Client: Which surface does this nanobody cover on its target, acetolactate synthase from Rhodobacterales?

Target sequence: MTAPDLSAQETAAVALPSGLVVNYLDRIDESPTWRYRYIAPALDEDAVDFAAVAEDMEVLCATHALPQLQHDGRSPERIIVSLMSEKLDFGVMSPEVRQFFESYRVEDNLCIWEVF

Starting nanobody: EVQLQASGGGLVQPGGSLRLSCAASGIESRSLFLSWYRQAPGKQREVVATIITNDAANYQDSVEGRFTISRDMAKNTVYLQMNSLKPEDTAVYFCNALVRLNGREEYWGQGTQVTVSS

Here is the predicted structure of the unmutated complex.
């Protein structure tokens, strides 16, 4: 039985509408922006459907990130959702790790995809 | 390939100023969250300032009023003007970009050392 050195907490896997399964990794306070990071091993597969992944990230913002921040008494202006095919420490680059992110402005308790 | 080149660090006395530059190559300038982070020995990397396309800058409380982030959209370059430097600003400074390029990717520059010492 192996336990991680830096974390004793287990994160539950979440199945998303496309069938993608993610594990919540952490969140980073970059106020008024909050960054939420998730592990999604299936991102390494050749046939990634970008439109479906974009919808999944919106669901993560609306059903996990924003409610968690609100429960903690936070009022974010923006949430960044990041998916990684495997865990990276923050600040580390690896060309072998596939990553997606989307940015959402928070308005009226909604995650609104940010066009920029 | 996308590259971020940070420069402008150095040794400066308390109260002094430095200007950091981060030039991005291999990306379209519209892409889009450009930030400066810093990491002191034994501490976690932390955001110092962030700028998005066309919009306001956000600053860590400890640097607000002293540091100014700016960018040149035509050159894909972000700057950090650091005034009234204090010993606690001593750190390696990293630029970061969240980029829309064939997917959504995050890039980090190699660090530039800032040392504030009397």

Consultant: It covers a sheet of strands and the adjoining loops, where exposed phenylalanines sit among charged side chains. The structures and outcomes here are all predictions, with no binding measurements behind them. Numbering runs sequentially along each chain, without an antibody scheme. Swaps are always in the binder, and each candidate is compared with the parent sequence, the best design so far.

Client: Would Arg30→His, Asn58→Arg and Leu98→Asp change binding?

Consultant: Yes, it is predicted to be much weaker, and no reliable complex emerges. In the parent, Arg30 grazes the target's Phe116, Asn58 meets its Pro32, and Leu98 rests on its Phe101. Putting a charge against that last ring is a plausible cost, though the swaps cannot be separated.

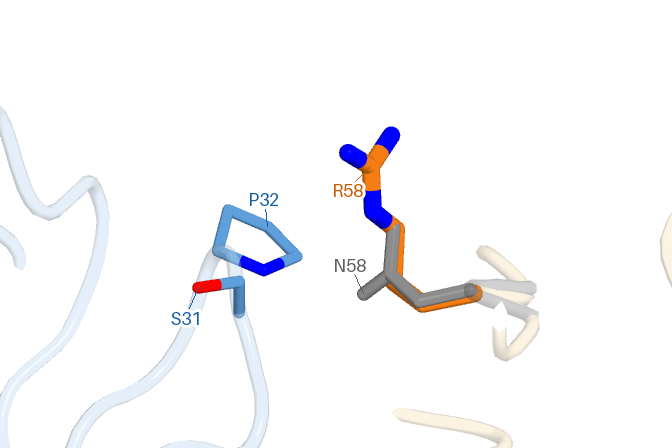
Asn58→Arg overlaid on the parent's pose near target Ser31 and Pro32, with the old side chain gray, the new one orange and target residues blue. Dashes in these pictures mark polar contacts in a single prediction; the text follows the consensus of the predictions, so the two can differ.

Client: How does a candidate with Asp55→Ile, Asn58→Ile and Leu98→Tyr compare?

Consultant: Its predicted binding is far worse, and its placement is uncertain. Asp55 has no stable contact to lose, so suspicion falls on the other positions. Tyrosine may be too bulky for leucine's place against the target's Phe101.

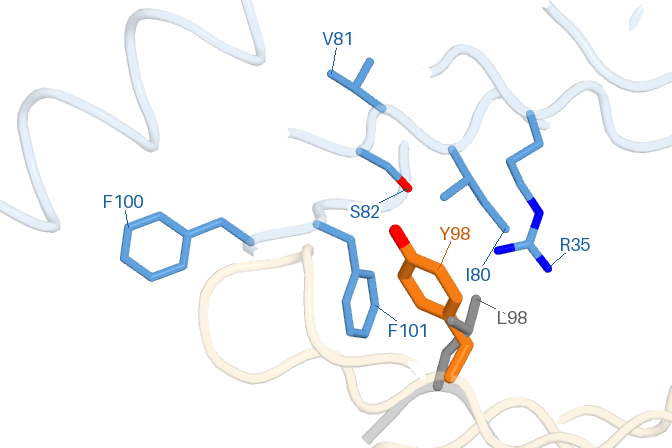
Leu98→Tyr overlaid on the parent's pose, near target Arg35, Ile80 and Phe101.

Client: Which way does binding move with Asn58→Leu, Arg100→Ile and Glu106→Asp?

Consultant: Sharply downward in the prediction, with no dependable pose. The parent has salt bridges from Arg100 to the target's Glu102 and from Glu106 to its Arg35. Isoleucine cannot form the first, and the shorter aspartate may not reach for the second.

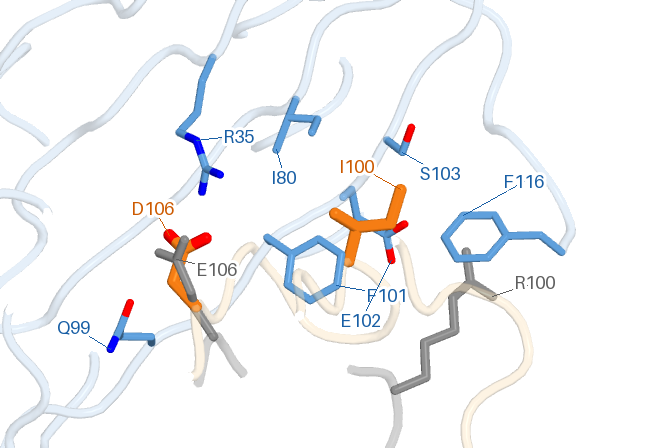
Arg100→Ile and Glu106→Asp overlaid on the parent's pose, near target Arg35, Phe101 and Glu102.

Client: Would Leu32→Tyr with Phe33→Tyr be a gain or a loss?

Consultant: A predicted loss, and the binder's position becomes unclear. Both lie in CDR1, where Leu32 brushes the target's Phe116 and Phe33 nestles against its Arg78, Ser103 and Phe116. That site may lack room for an added hydroxyl or a second ring.

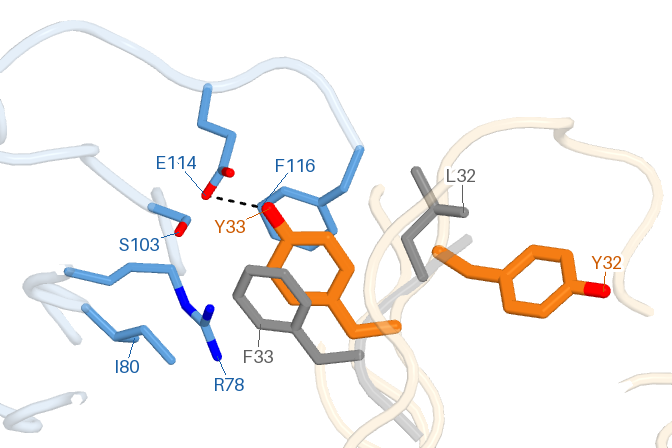
Leu32→Tyr and Phe33→Tyr near target Arg78, Ser103 and Phe116.

Client: Do Asn58→Val and Arg104→Gly weaken binding?

Consultant: No, they are predicted to strengthen it greatly, and both enter the parent sequence. Val58 in CDR2 keeps the contact with the target's Pro32, now with a nonpolar side chain. In CDR3, Gly104 gives up arginine's packing and its salt bridge to target Glu102, but makes a backbone-to-backbone hydrogen bond with target Phe101. Removing the side chain may let the loop approach that strand, although either swap could supply the gain.

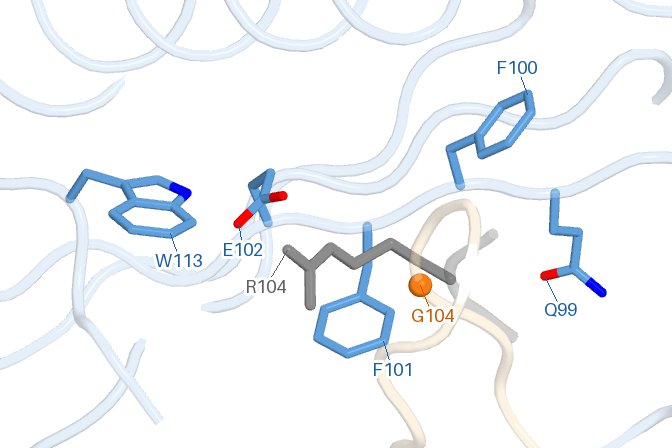
Arg104→Gly near target Phe100, Phe101 and Glu102.

Client: Would Leu98→Met and Tyr107→Leu make the binder hold any differently?

Consultant: No, predicted binding is essentially the same, so the parent stays. Met98 reaches the target's Arg35 and Ile80 as well as Phe101, while Leu107 loses most of tyrosine's contact with target Met93. These effects may cancel, or both may be minor.

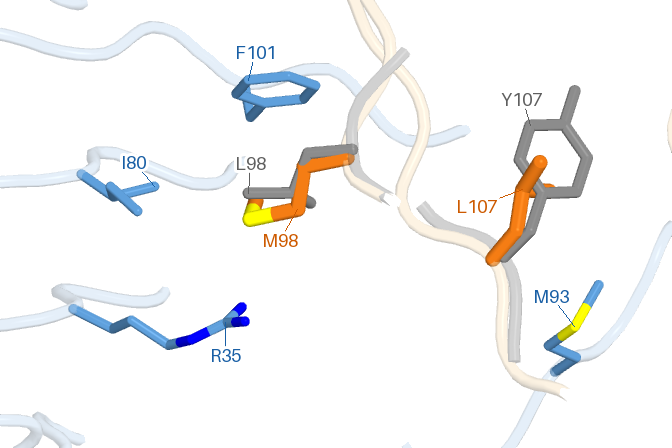
Leu98→Met and Tyr107→Leu near target Arg35, Ile80, Met93 and Phe101.

Client: How does the binder fare following Asn96→Gln and Arg100→Ser?

Consultant: Far worse in the model, which finds no convincing pose. Asn96 only skims the target's Arg35, but Arg100 pairs with its Glu102, hydrogen-bonds to its Glu114 backbone, and lies against its Trp113 and Phe116. Serine is probably too small to replace that packing.

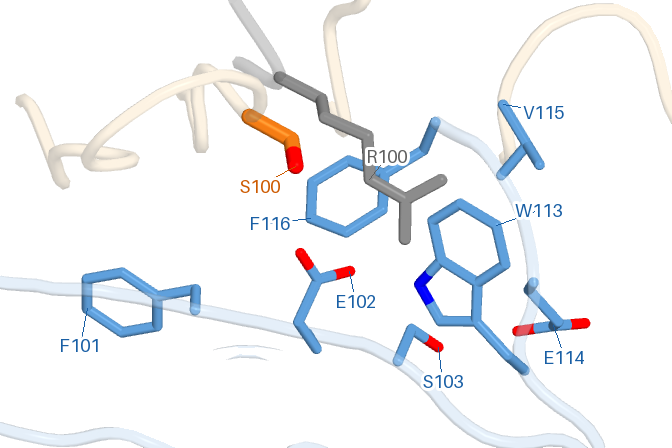
Arg100→Ser near target Glu102, Trp113, Glu114 and Phe116.

Client: Where does binding go with Gly104→Arg and Glu105→Ile?

Consultant: It is predicted to fall steeply, leaving the complex unresolved. Glu105 has only marginal contact with the target's Gln99 and Phe101. Restoring arginine may disrupt Gly104's backbone bond to that Phe101, though the branched isoleucine could also strain the loop.

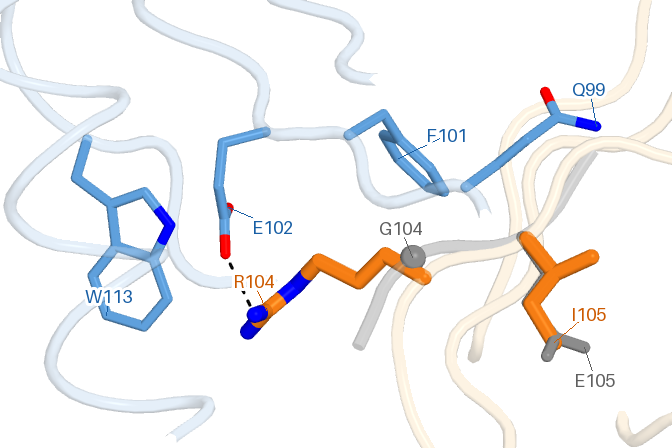
Gly104→Arg and Glu105→Ile near target Gln99, Phe101 and Glu102.

Client: Are Leu32→Ile, Phe33→Val and Gly104→Pro a gain or a loss?

Consultant: A large predicted loss. Ile32 retreats from the target's Phe116, and Val33 no longer reaches its Arg78. Pro104 touches target Phe50 and Phe101 but lacks the backbone hydrogen bond, which fits proline's missing amide hydrogen. A new bond from binder Ser31 to the target's Phe116 backbone apparently cannot compensate.

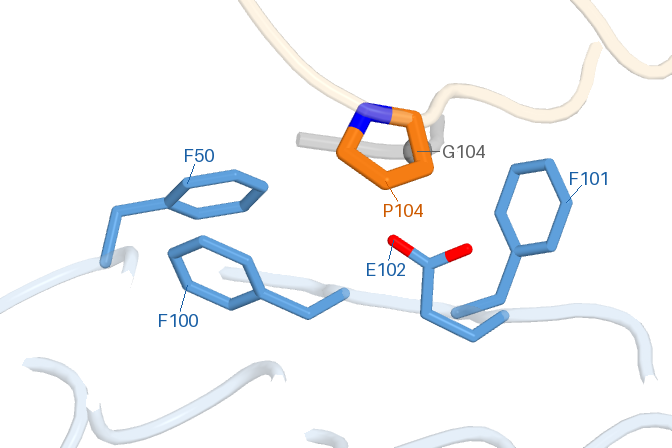
Gly104→Pro near target Phe50, Phe100 and Phe101.

Client: Is binding weakened by Arg100→Leu and Asn102→Pro?

Consultant: No, it is predicted to improve, and this becomes the parent sequence. Leu100 trades arginine's salt bridge and hydrogen bond for packing against the target's Phe101 and Phe116. Pro102 settles on target Phe50, which asparagine only brushed. The binder's Ile52, Leu98 and Leu101 also gain contacts with target Phe116, Ile80 and Ala54, respectively. Together, the swaps seem to give a closer nonpolar fit.

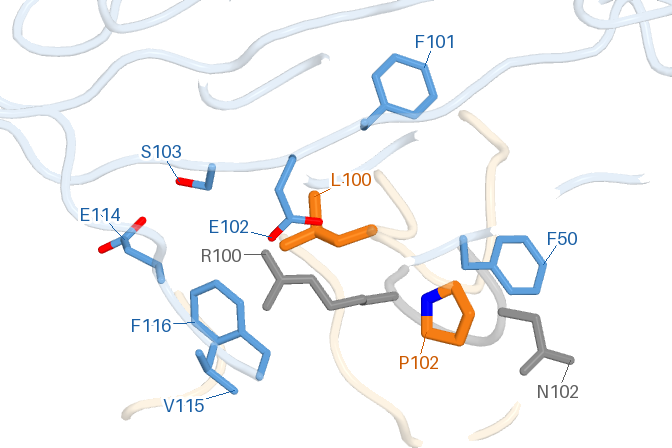
Arg100→Leu and Asn102→Pro near target Phe50, Phe101 and Phe116.

Client: Would Ser31→Tyr, Phe33→Met and Leu98→Tyr alter binding?

Consultant: Yes, it is expected to be much weaker, with no trustworthy pose. Ser31 is peripheral, but Phe33 now covers the target's Arg78, Ile80, Ser103 and Phe116, and Leu98 sits against its Ile80 and Phe101. Losing one ring and inserting others may spoil the fit around Ile80.

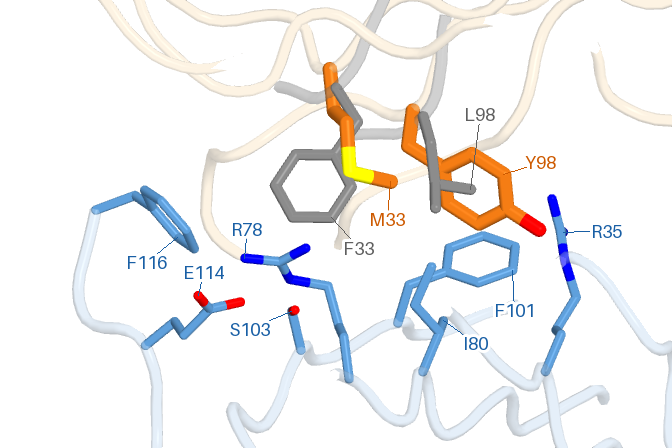
Phe33→Met and Leu98→Tyr overlaid on the parent's pose, near target Arg78, Ile80, Phe101 and Phe116.

Client: How do Val58→Phe and Glu106→Tyr compare with the parent?

Consultant: Predicted binding is far worse, and the binder has no clear placement. Tyrosine cannot keep Glu106's salt bridge to the target's Arg35, and phenylalanine may crowd its Pro32, where valine fits.

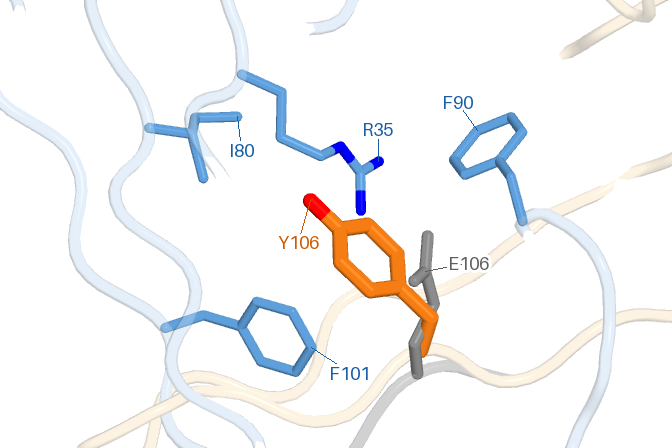
Glu106→Tyr overlaid on the parent's pose, near target Arg35, Phe90 and Phe101.

Client: In which direction do Phe33→Val, Pro102→Glu and Gly103→Asn move binding?

Consultant: Downward, by prediction. Val33 holds none of phenylalanine's contacts. Glu102 still meets the target's Phe50, but brings a charge to a nonpolar ring, and Asn103 loses glycine's faint touch on target Phe100. Binder Leu101 shifts from target Ala54, Met57 and Phe100 to Phe50, while binder Ile52 picks up target Arg78. Both loops seem to fit less well.

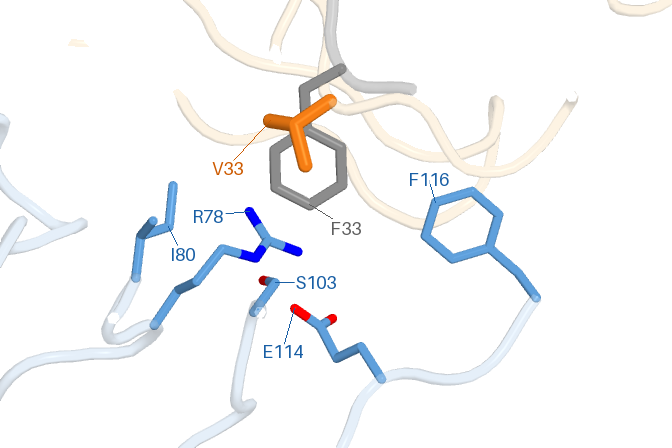
Phe33→Val near target Arg78, Ile80, Ser103 and Phe116.

Client: Would Leu100→Phe and Glu106→Phe count as a gain or a loss?

Consultant: A heavy predicted loss, without a reliable complex. The salt bridge to the target's Arg35 again becomes impossible, and a ring may not fit where leucine meets its Phe101 and Phe116. An aromatic surface does not necessarily welcome more aromatics.

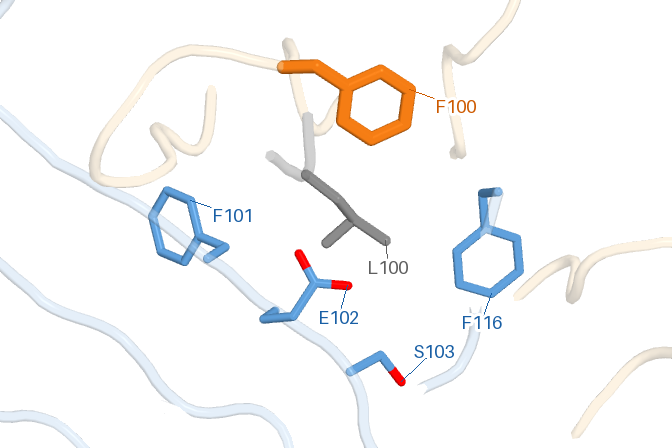
Leu100→Phe overlaid on the parent's pose, near target Phe101, Glu102 and Phe116.

Client: Does combining Leu100→Arg with Leu101→Gly weaken binding?

Consultant: Yes, the model says it does. Arg100 regains the salt bridge to the target's Glu102 and packs against its Trp113 and Phe116, but leaves its Phe101. Gly101 keeps a backbone bond to that Phe101, while losing one to target Glu102 and the packing on target Ala54, Met57 and Phe100. Binder Pro102 takes up the Phe100 contact. Either swap could be the cost, and the restored charge pair does not offset it.

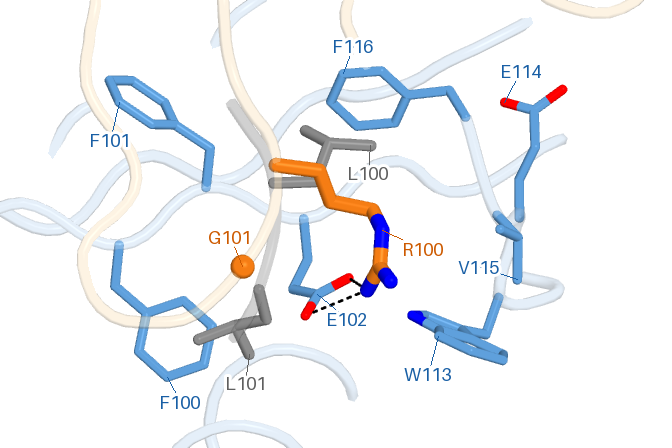
Leu100→Arg and Leu101→Gly near target Phe101, Glu102, Trp113 and Phe116.

Client: Would Thr53→Ile and Leu100→Val leave binding any different?

Consultant: Yes, weaker in the prediction. Ile53 largely loses threonine's contact with the target's Phe116. Val100 keeps leucine's partners and adds target Glu102, though its shorter side chain may fill the space less well. Binder Asp55 gains salt bridges to target Arg78 and Arg105, but also approaches the like-charged target Glu114, which may reduce their value.

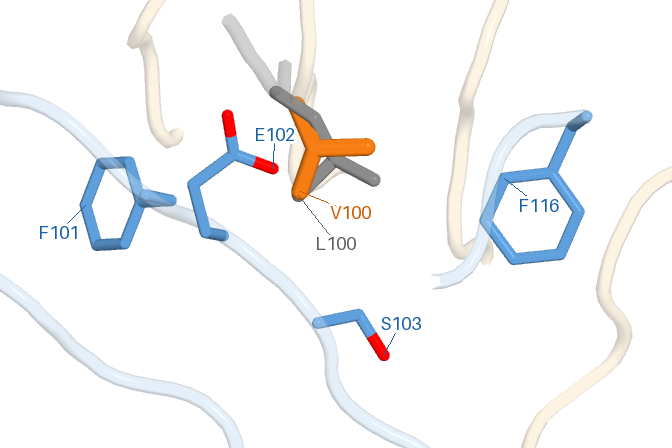
Leu100→Val near target Phe101, Glu102 and Phe116.

Client: How does the binder compare after Leu98→Trp and Glu106→Tyr?

Consultant: It is predicted to bind far worse, and no pose is dependable. Tryptophan probably overfills the space by the target's Ile80 and Phe101, and tyrosine again removes the charge facing its Arg35.

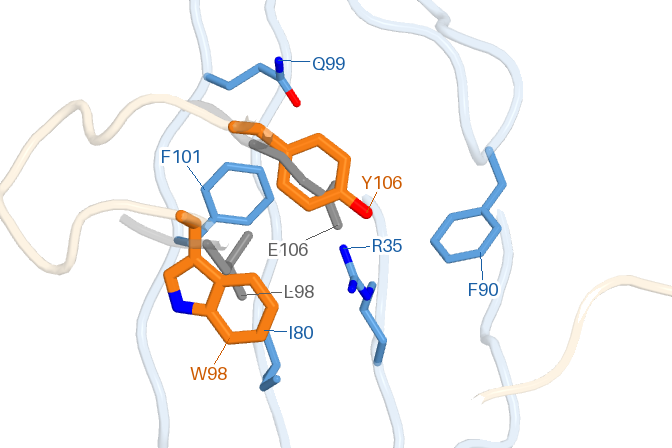
Leu98→Trp and Glu106→Tyr overlaid on the parent's pose, near target Arg35, Ile80 and Phe101.

Client: Which way do Ser31→Val and Leu101→Asn take binding?

Consultant: Down, in the model. Val31 loses serine's light contact with the target's Phe116. Asn101 hydrogen-bonds to the target's Phe101 backbone and Glu102 and still meets its Phe100, but leaves its Ala54 and Met57. Those bonds may not repay the cost of taking a polar amide out of water.

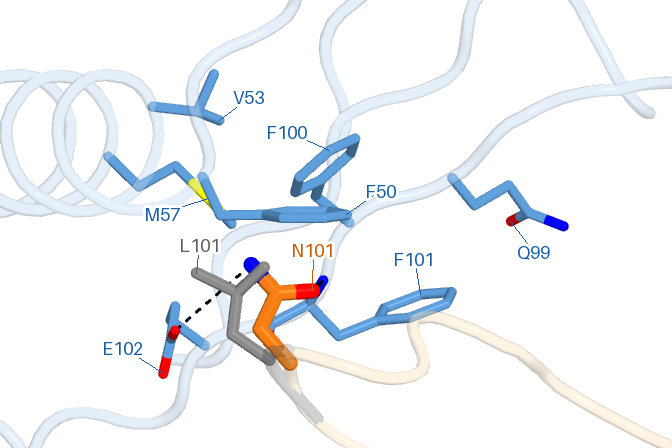
Leu101→Asn near target Met57, Phe100, Phe101 and Glu102.

Client: Would Ala57→Thr, Leu101→Gly and Glu105→Gly be a gain or a loss?

Consultant: A predicted gain, and all three are kept. The contacts do not explain it: position 57 has no steady partner before or after, position 105 still only grazes the target's Phe101, and Gly101 sheds leucine's packing while keeping the backbone bond to that Phe101. Glycines may let CDR3 settle more easily. Gly101 also appears in the weaker candidate with Arg100, so its context seems to matter.

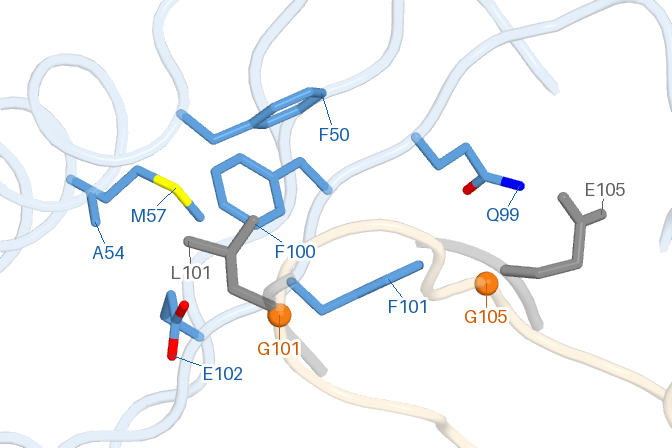
Leu101→Gly and Glu105→Gly near target Ala54, Met57, Phe100 and Phe101.

Client: Which design comes out best overall?

Consultant: That one, with a confidently modelled interface and predicted binding far better than the start. It carries Ala57→Thr, Asn58→Val, Arg100→Leu, Leu101→Gly, Asn102→Pro, Arg104→Gly and Glu105→Gly.

Final sequence: EVQLQASGGGLVQPGGSLRLSCAASGIESRSLFLSWYRQAPGKQREVVATIITNDATVYQDSVEGRFTISRDMAKNTVYLQMNSLKPEDTAVYFCNALVLGPGGGEYWGQGTQVTVSS

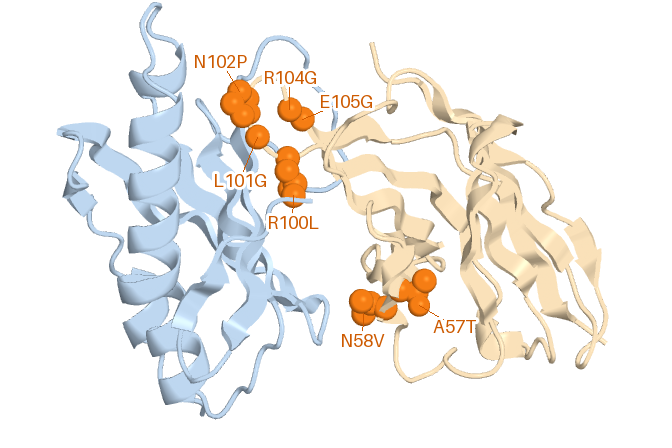
The final complex, with the target pale blue, the binder pale orange and side chains that differ from the start as orange spheres.

Client: What does this target want from a binder?

Consultant: The predictions favor nonpolar side chains of the right size around the target's Ile80, Phe101 and Phe116: phenylalanine at binder position 33, leucine or possibly methionine at 98, and leucine at 100. Binder Ser31, Ile52, Thr53 and Asn54 also enclose that Phe116. Binder Val58 suits target Pro32, and binder Pro102 suits target Phe50 and Phe100.

They also favor a glycine-rich CDR3, with binder Gly101 bonding backbone to backbone with target Phe101, and binder Glu106 paired with target Arg35. The framework contributes too, although no swap tests it: Tyr37 hydrogen-bonds to the target's Glu30 and Arg35, Val47 rests on that Glu30, and Trp108 covers its Phe90, Gly91 and Met93.

Since every candidate combines swaps, the warnings are inferences. The predictions argue against replacing binder Phe33 or Glu106, putting rings at 58, 98 or 100, placing a charge at 98, using arginine or proline at 104, and pursuing salt bridges to the target's Glu102 at the expense of close packing.